User: The target is an ArsR family transcriptional regulator from a Candidatus Acetothermia bacterium.

Target sequence: MKDWSEAFSALGNPERLRLFLLLVHQDEAGGLCVCELVEALGIPQYRVSKHLGALRRAGLITNVRTGRWAYYSVACSQPAKDLSTFLREALPASKVAAELEQLRESLSLRVNGHCVSEKRRGRGEDA

Starting nanobody sequence: QVQLVESGGGLVQAGGSLRLSCTASGRTSSILLMAWFRQAPGKEREFLATVIWSSGAAYYMDSVKGRFTISRDKGKNTVYLQMDSLKPEDTAVYYCTALVTDRKRSVYWGQGTQVTVSS

A model of the two together, with the target as the first chain:
């Protein structure tokens, strides 16, 4: 996280804040992929990708690539962890309960530990 | 540990103003930020504004930007929320909170103060 100004500016957008809260409240150690976030938020992929880009530029999230999949989680820097600790307690999981329930369902559909498209391409890996 | 005590709530007519205060006591030299939240009946807790303790820089959610002003007085260990142009929709319990770095990161809460905006 570069500084608090960039972090809070990124979180001022309500839809982006909800996405960040999903990452803060979810328990998947390896992180979440774009398709799971699309299903949970119910918004188009291009908008999810724009939000993820803004959150990454602000230093609030990071990603790990495994093949063609990218998995996003809260960044490991101490300032990002401090902010996520604050927001996790201050904006409880109930604020995004419907999104978290859909996310739990999407996570249950992973194949060999990887996310699948909304079409459940789980019989094979995503191309 | 840190204790937070809010004050300044009450009943006010729409269009009016109120100033909330929250005073921190205890190990206050380790405060990273203080913030204001509110919770209306039947609604989720809502983040409103925060001030970075060291710099005094303030940040606002869009719902209150332009109407609310957060500020702090380090000498009094007090954060303020000046609320202007109040609307009935602003009726809620208002909570002060602080992120503190003592032995670990801890979030502290005040008891809340009621703000009621009549139409």
């Amino acid at each position: 996280m570069k500084d608090w100004s960039e972090a809070f500016s990124a979180l001022g957008n309500p839809e982006r804040l909800r996405l960040f809260l999903l990452l803060v409240h979810q328990d998947e150690a390896g992180g979440l992929c774009v398709c799971e976030l699309v299903e949970a938020l119910g918004i188009p992929q291009y908008r999810v990708s724009k939000h993820l880009g803004a959150l990454r530029r602000a230093g609030l999230i990071t990603n790990v690539r495994t093949g063609r999949w990218a998995y996003y989680s809260v960044a490991c820097s101490q300032p990002a962890k401090d902010l996520s600790t604050f927001l996790r307690e201050a904006l409880p999981a109930s604020k995004v309960a419907a999104e978290l329930e859909q996310l739990r369902e999407s996570l249950s559909l992973r194949v060999n530990g990887h996310c699948v498209s909304e079409k459940r391409r789980g019989r094979g890996e995503d191309a | 540990q840190v204790q937070l005590v809010e004050s300044g709530g009450g009943l006010v007519q729409a269009g009016g103003s109120l100033r909330l205060s929250c005073t921190a006591s205890g190990r206050t030299s380790s405060i990273l930020l203080m913030a204001w939240f509110r919770q209306a009946p039947g609604k989720e807790r809502e983040f409103l504004a925060t001030v970075i303790w060291s710099s005094g820089a303030a940040y606002y959610m869009d719902s209150v930007k332009g109407r609310f002003t957060i500020s702090r007085d380090k000498g009094k260990n007090t954060v303020y929320l000046q609320m202007d142009s109040l609307k009935p929709e602003d009726t809620a319990v208002y909570y002060c909170t602080a992120l503190v770095t003592d032995r670990k990161r801890s979030v502290y809460w005040g008891q809340g103060t009621q703000v009621t905006v009549s139409s």

Advisor: All structures and binding outcomes discussed here are computational predictions, and none comes from an assay.

User: Numbering each chain sequentially, what does L33F in the binder's CDR1 do?

Advisor: L33 rests against target W4 and F86. The substitution is predicted to be advantageous, and this mutant becomes the incumbent. F33 keeps both partners and also reaches target F8, although binder L99 loses touch with target F86. The larger ring probably fills the space among these aromatic side chains more completely.

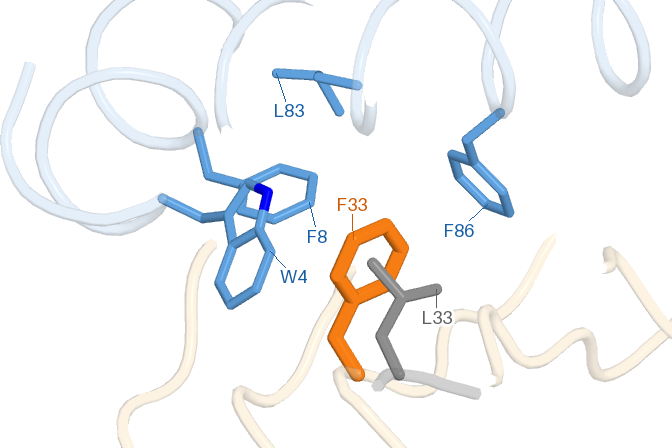
L33F near target W4, F8, L83 and F86, with the old side chain gray, the new one orange and target residues blue. Here and below, any dashes link polar atoms that lie close in one sampled model; the text counts only contacts that most of the models share.

User: What about I52L in CDR2?

Advisor: In the incumbent, I52 touches target F8. The change is predicted to be tolerated, with about the same standing, and is not carried forward. L52 meets target W4 as well as F8, while binder A35 loses target F86. The two isomers seem to offer similarly useful hydrophobic surface.

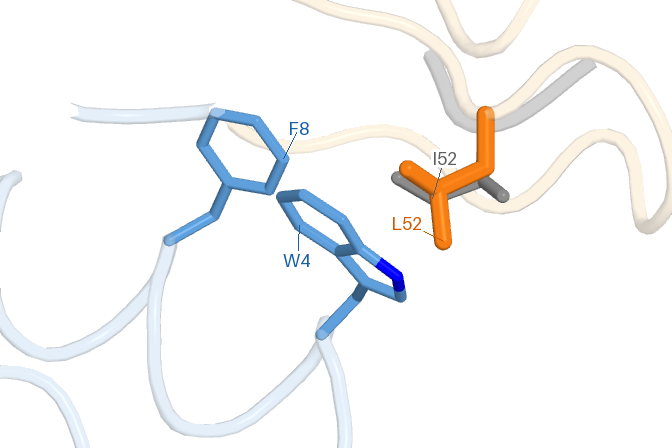
I52L beside target W4 and F8.

User: How does A35F+T97D fare?

Advisor: A35 in CDR1 and T97 in CDR3 both lie against target F86. The pair is strongly disfavored by the calculation, so the incumbent stays. No reliable binding arrangement emerges, leaving no contacts to inspect. Crowding by the new ring or burial of a carboxylate could be responsible, but their effects cannot be separated.

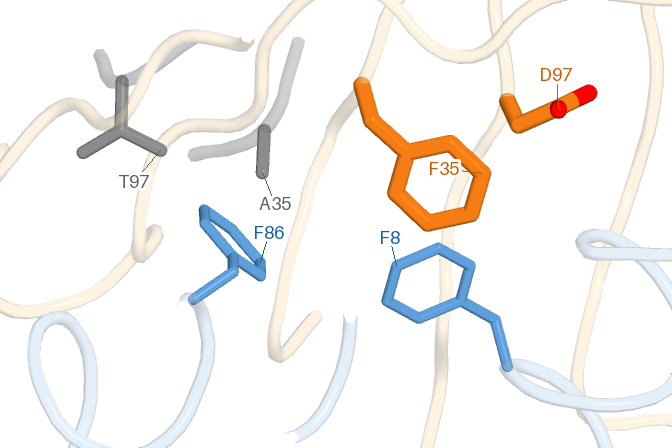
A35F+T97D with target F8 and F86.

User: And L32Y in CDR1?

Advisor: L32 leans on target W4. Tyrosine is expected to reduce affinity and is not kept. Y32 still touches that tryptophan but adds no partner, and binder A35 parts from target F86. The extra bulk may disturb how the loop sits.

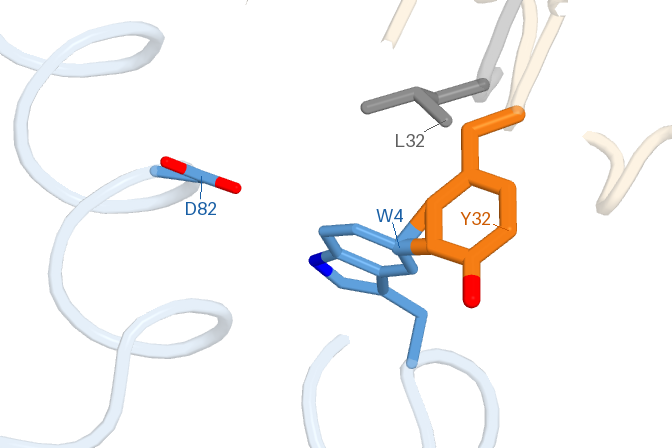
L32Y near target W4 and D82.

User: What happens with L32W+L99R?

Advisor: L32 contacts target W4, and L99 in CDR3 contacts target D82. This mutant is far inferior to the incumbent by the score and is dropped. W32 touches target W4 and D82. R99 meets target F86 and hydrogen-bonds to the backbone of target D82, without forming a salt bridge. Binder A35 and R105 lose their packing against target F86 and D82, respectively. Either large newcomer might be crowding the site.

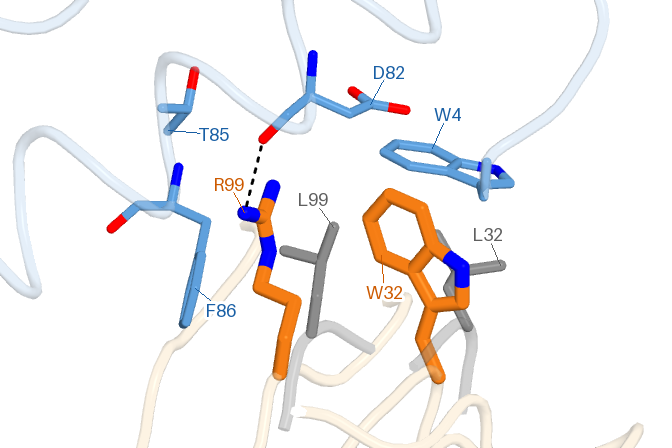
L32W+L99R among target W4, D82, T85 and F86.

User: What does L32W do alone?

Advisor: It replaces the same leucine beside target W4, leaving binder L99 in place. It is predicted to be severely damaging, and the incumbent stands. W32 again reaches target W4 and D82, so an added contact need not help. Tryptophan suffices for a large loss, which leaves the effect of L99R unresolved. Together with L32Y, this suggests that large rings fit poorly here.

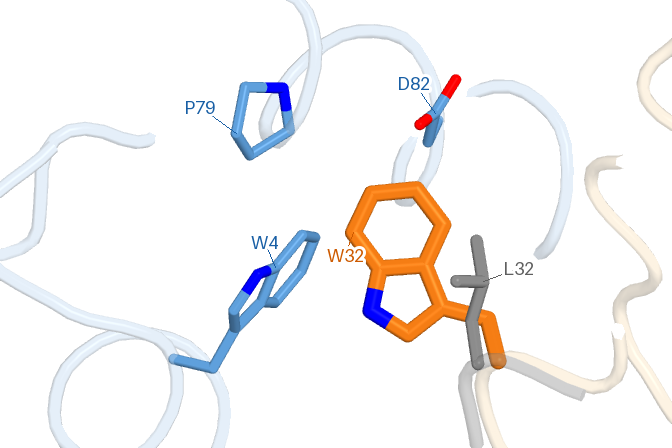
L32W with target W4, P79 and D82.

User: How about R105G in CDR3?

Advisor: R105 lies along target D82 and forms a salt bridge with it. Glycine is expected to reduce affinity sharply, so arginine stays. The mutant cannot be placed on the target with confidence. Losing the charge pair is a likely cause, and glycine may also loosen the loop.

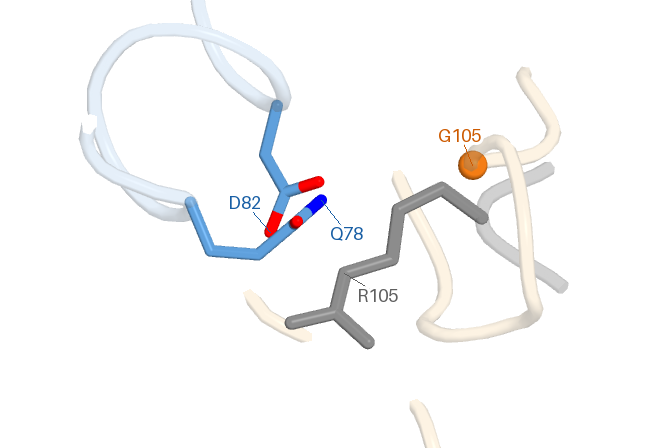
R105G beside target Q78 and D82.

User: What is the prediction for T97M?

Advisor: T97 in CDR3 sits against target F86. Methionine is heavily disfavored by the calculation and is not adopted. There is no trustworthy bound structure to explain why, but a long side chain may not fit where the compact threonine does.

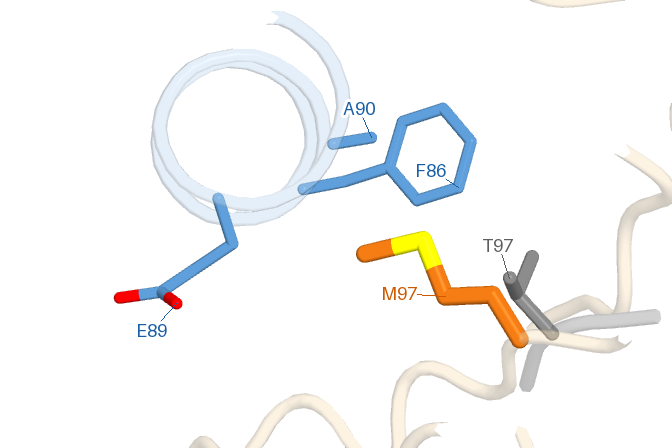
T97M near target F86, E89 and A90.

User: What does I52Y do?

Advisor: I52 in CDR2 contacts target F8. The mutant is inferior by the score, so the incumbent remains. Y52 touches target W4 and F8 and hydrogen-bonds to the former. Around it, binder L32 trades target W4 for D82, and binder L99 gains target F86, while binder F47 and Y59 lose target F8 and S5, respectively. Accommodating the ring apparently costs more than the hydrogen bond returns.

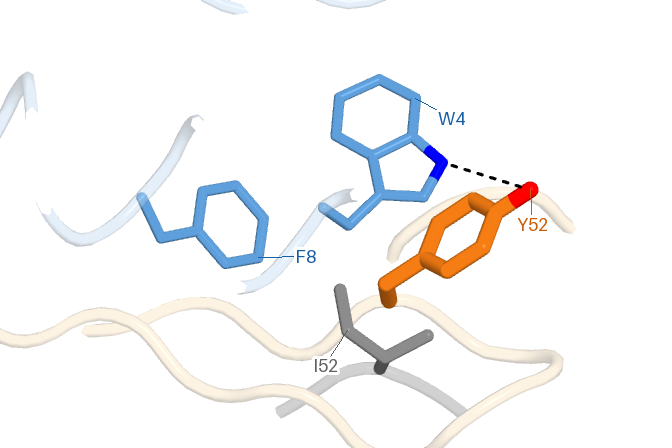
I52Y with target W4 and F8.

User: And F33M in CDR1?

Advisor: F33 spans target W4, F8 and F86. The substitution is predicted to be highly damaging and is set aside. M33 reaches the same residues, but the binder shifts: its L32, F47 and M61 separate from target W4, F8 and G12, respectively. A rigid ring may seat the binder in a way that a flexible chain cannot.

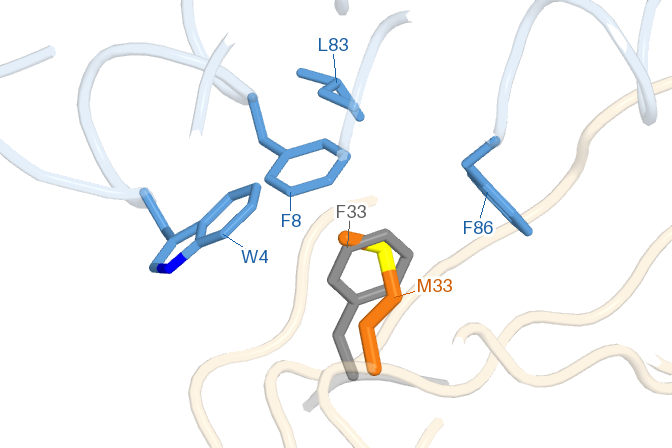
F33M among target W4, F8, L83 and F86.

User: How does Y59M in CDR2 compare?

Advisor: Y59 covers S5, F8 and S9 on a target helix. Methionine is expected to reduce affinity and is not retained. M59 keeps only the contact with target F8, so leaving the two serines uncovered probably contributes.

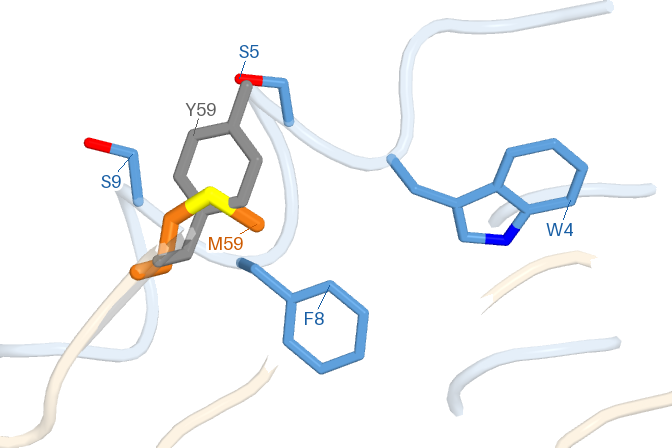
Y59M near target W4, S5, F8 and S9.

User: What about L32A+Y59N?

Advisor: L32 touches target W4, while Y59 lies across target S5, F8 and S9. The combination is favored by the calculation, and both substitutions join L33F in the incumbent. A32 still reaches target W4. N59 stays against target F8 and S9 and hydrogen-bonds to the side chain and backbone of target S5. Binder L99 moves from target D82 to W4, and binder A35 loses target F86. The amide plausibly suits the serines, and alanine may ease crowding, but neither is tested alone, so the credit belongs to the pair.

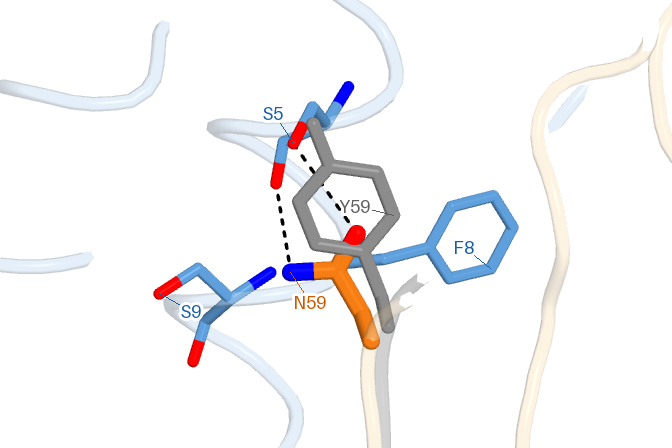
Y59N beside target S5, F8 and S9.

User: What happens with T50E in CDR2?

Advisor: T50 rests on target F8. By the score, this mutant is far inferior to the new incumbent, which stays. E50 still touches that ring, but binder I52 no longer does, and binder E44 loses its packing against target S94. The likely cost is stripping water from a charge beside a nonpolar surface.

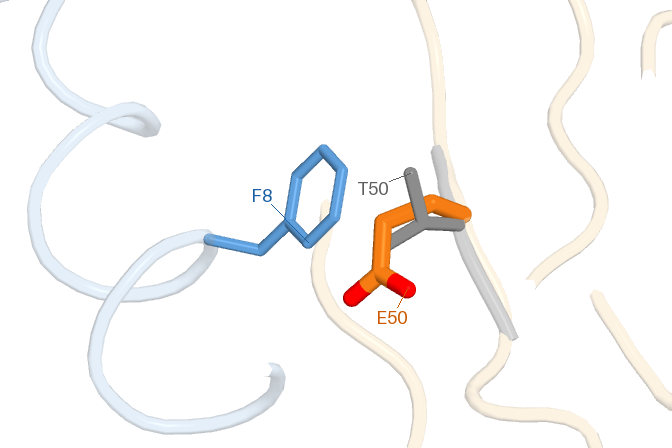
T50E next to target F8.

User: How does L99F in CDR3 fare?

Advisor: L99 now touches target W4. Phenylalanine is expected to enhance affinity and enters the incumbent. F99 lies against target D82 and F86 instead. Binder N59 gains a hydrogen bond to the backbone of target S9, while binder T97 loses target F86. Packing of ring against ring probably helps, perhaps along with a subtle resettling of the interface.

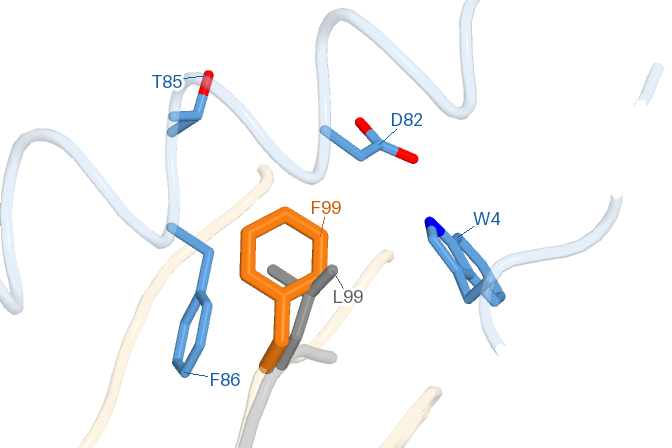
L99F among target W4, D82, T85 and F86.

User: What does F33M do in this background?

Advisor: F33 still contacts target W4, F8 and F86. Methionine is disfavored by the calculation, less severely than before, and is not kept. M33 retains those partners and binder F99 gains target W4, but binder N59 and R105 lose packing against target S9 and Q78, respectively. In both backgrounds, the ring's shape seems to matter beyond which residues it reaches.

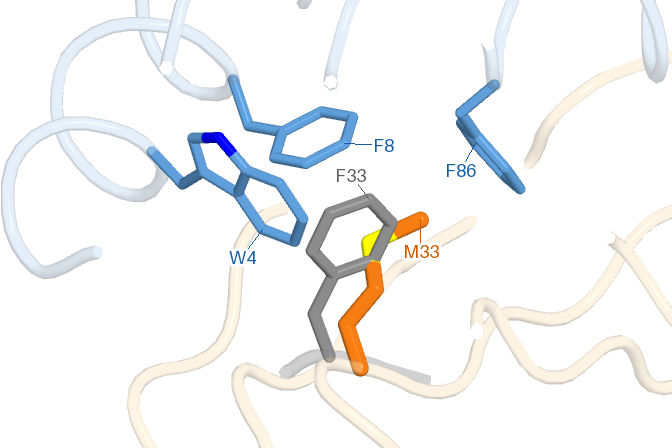
F33M with target W4, F8 and F86.

User: And F99Q?

Advisor: F99 in CDR3 sits against target D82 and F86. Glutamine is predicted to be very damaging, so the incumbent holds. Q99 makes only a hydrogen bond to the backbone of target D82, and binder R105 loses target Q78. That bond apparently cannot replace the aromatic packing.

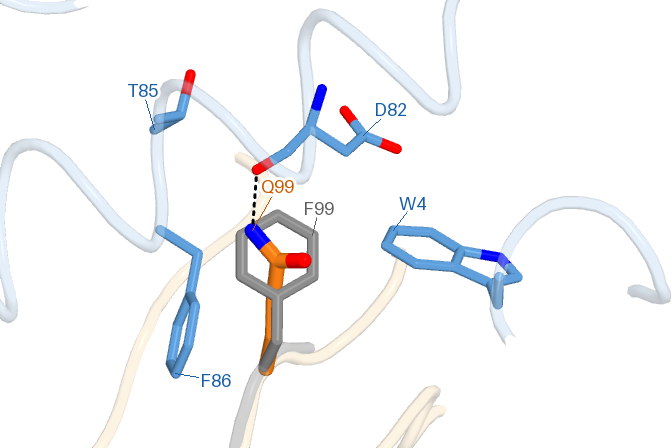
F99Q near target W4, D82, T85 and F86.

User: Which design is best overall?

Advisor: The mutant carrying L32A+L33F+Y59N+L99F is far superior to the starting nanobody by the score, and its interface is predicted with confidence.

Final sequence: QVQLVESGGGLVQAGGSLRLSCTASGRTSSIAFMAWFRQAPGKEREFLATVIWSSGAANYMDSVKGRFTISRDKGKNTVYLQMDSLKPEDTAVYYCTAFVTDRKRSVYWGQGTQVTVSS

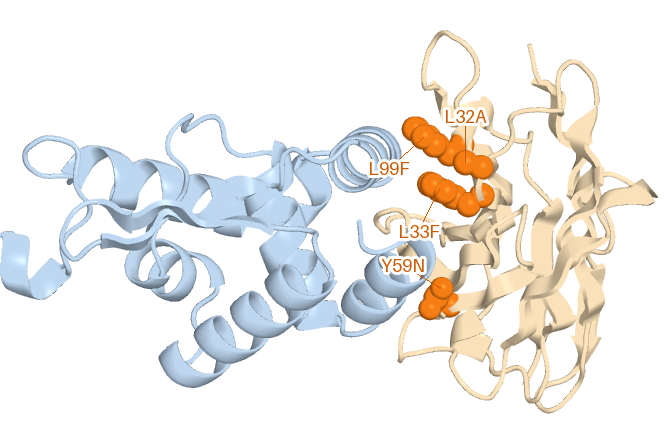
The whole final complex, with the target pale blue, the binder pale orange and the side chains that differ from the start as orange spheres.

User: What does this target want from a binder?

Advisor: The predictions favor close-fitting nonpolar cover for target W4, F8 and F86, with phenylalanine at binder positions 33 and 99. Binder F37, F47, V107 and W109 extend the modelled hydrophobic surface, though no mutant tests them. Around this core, the calculation favors binder R105 paired with target D82 and, as a combination, a small alanine at binder position 32 with an asparagine at 59 that hydrogen-bonds to the target's serines. Binder position 52 accepts isoleucine or leucine.

The predictions also favor keeping binder T50 and T97 compact and uncharged, and possibly A35 too, although it is changed only in a pair. On the binder, they argue against large rings at 32, tyrosine at 52, glutamate at 50, methionine at 33, 59 or 97, glutamine at 99 and glycine at 105. An extra contact or hydrogen bond is not expected to be enough when the side chain fits the aromatic core poorly.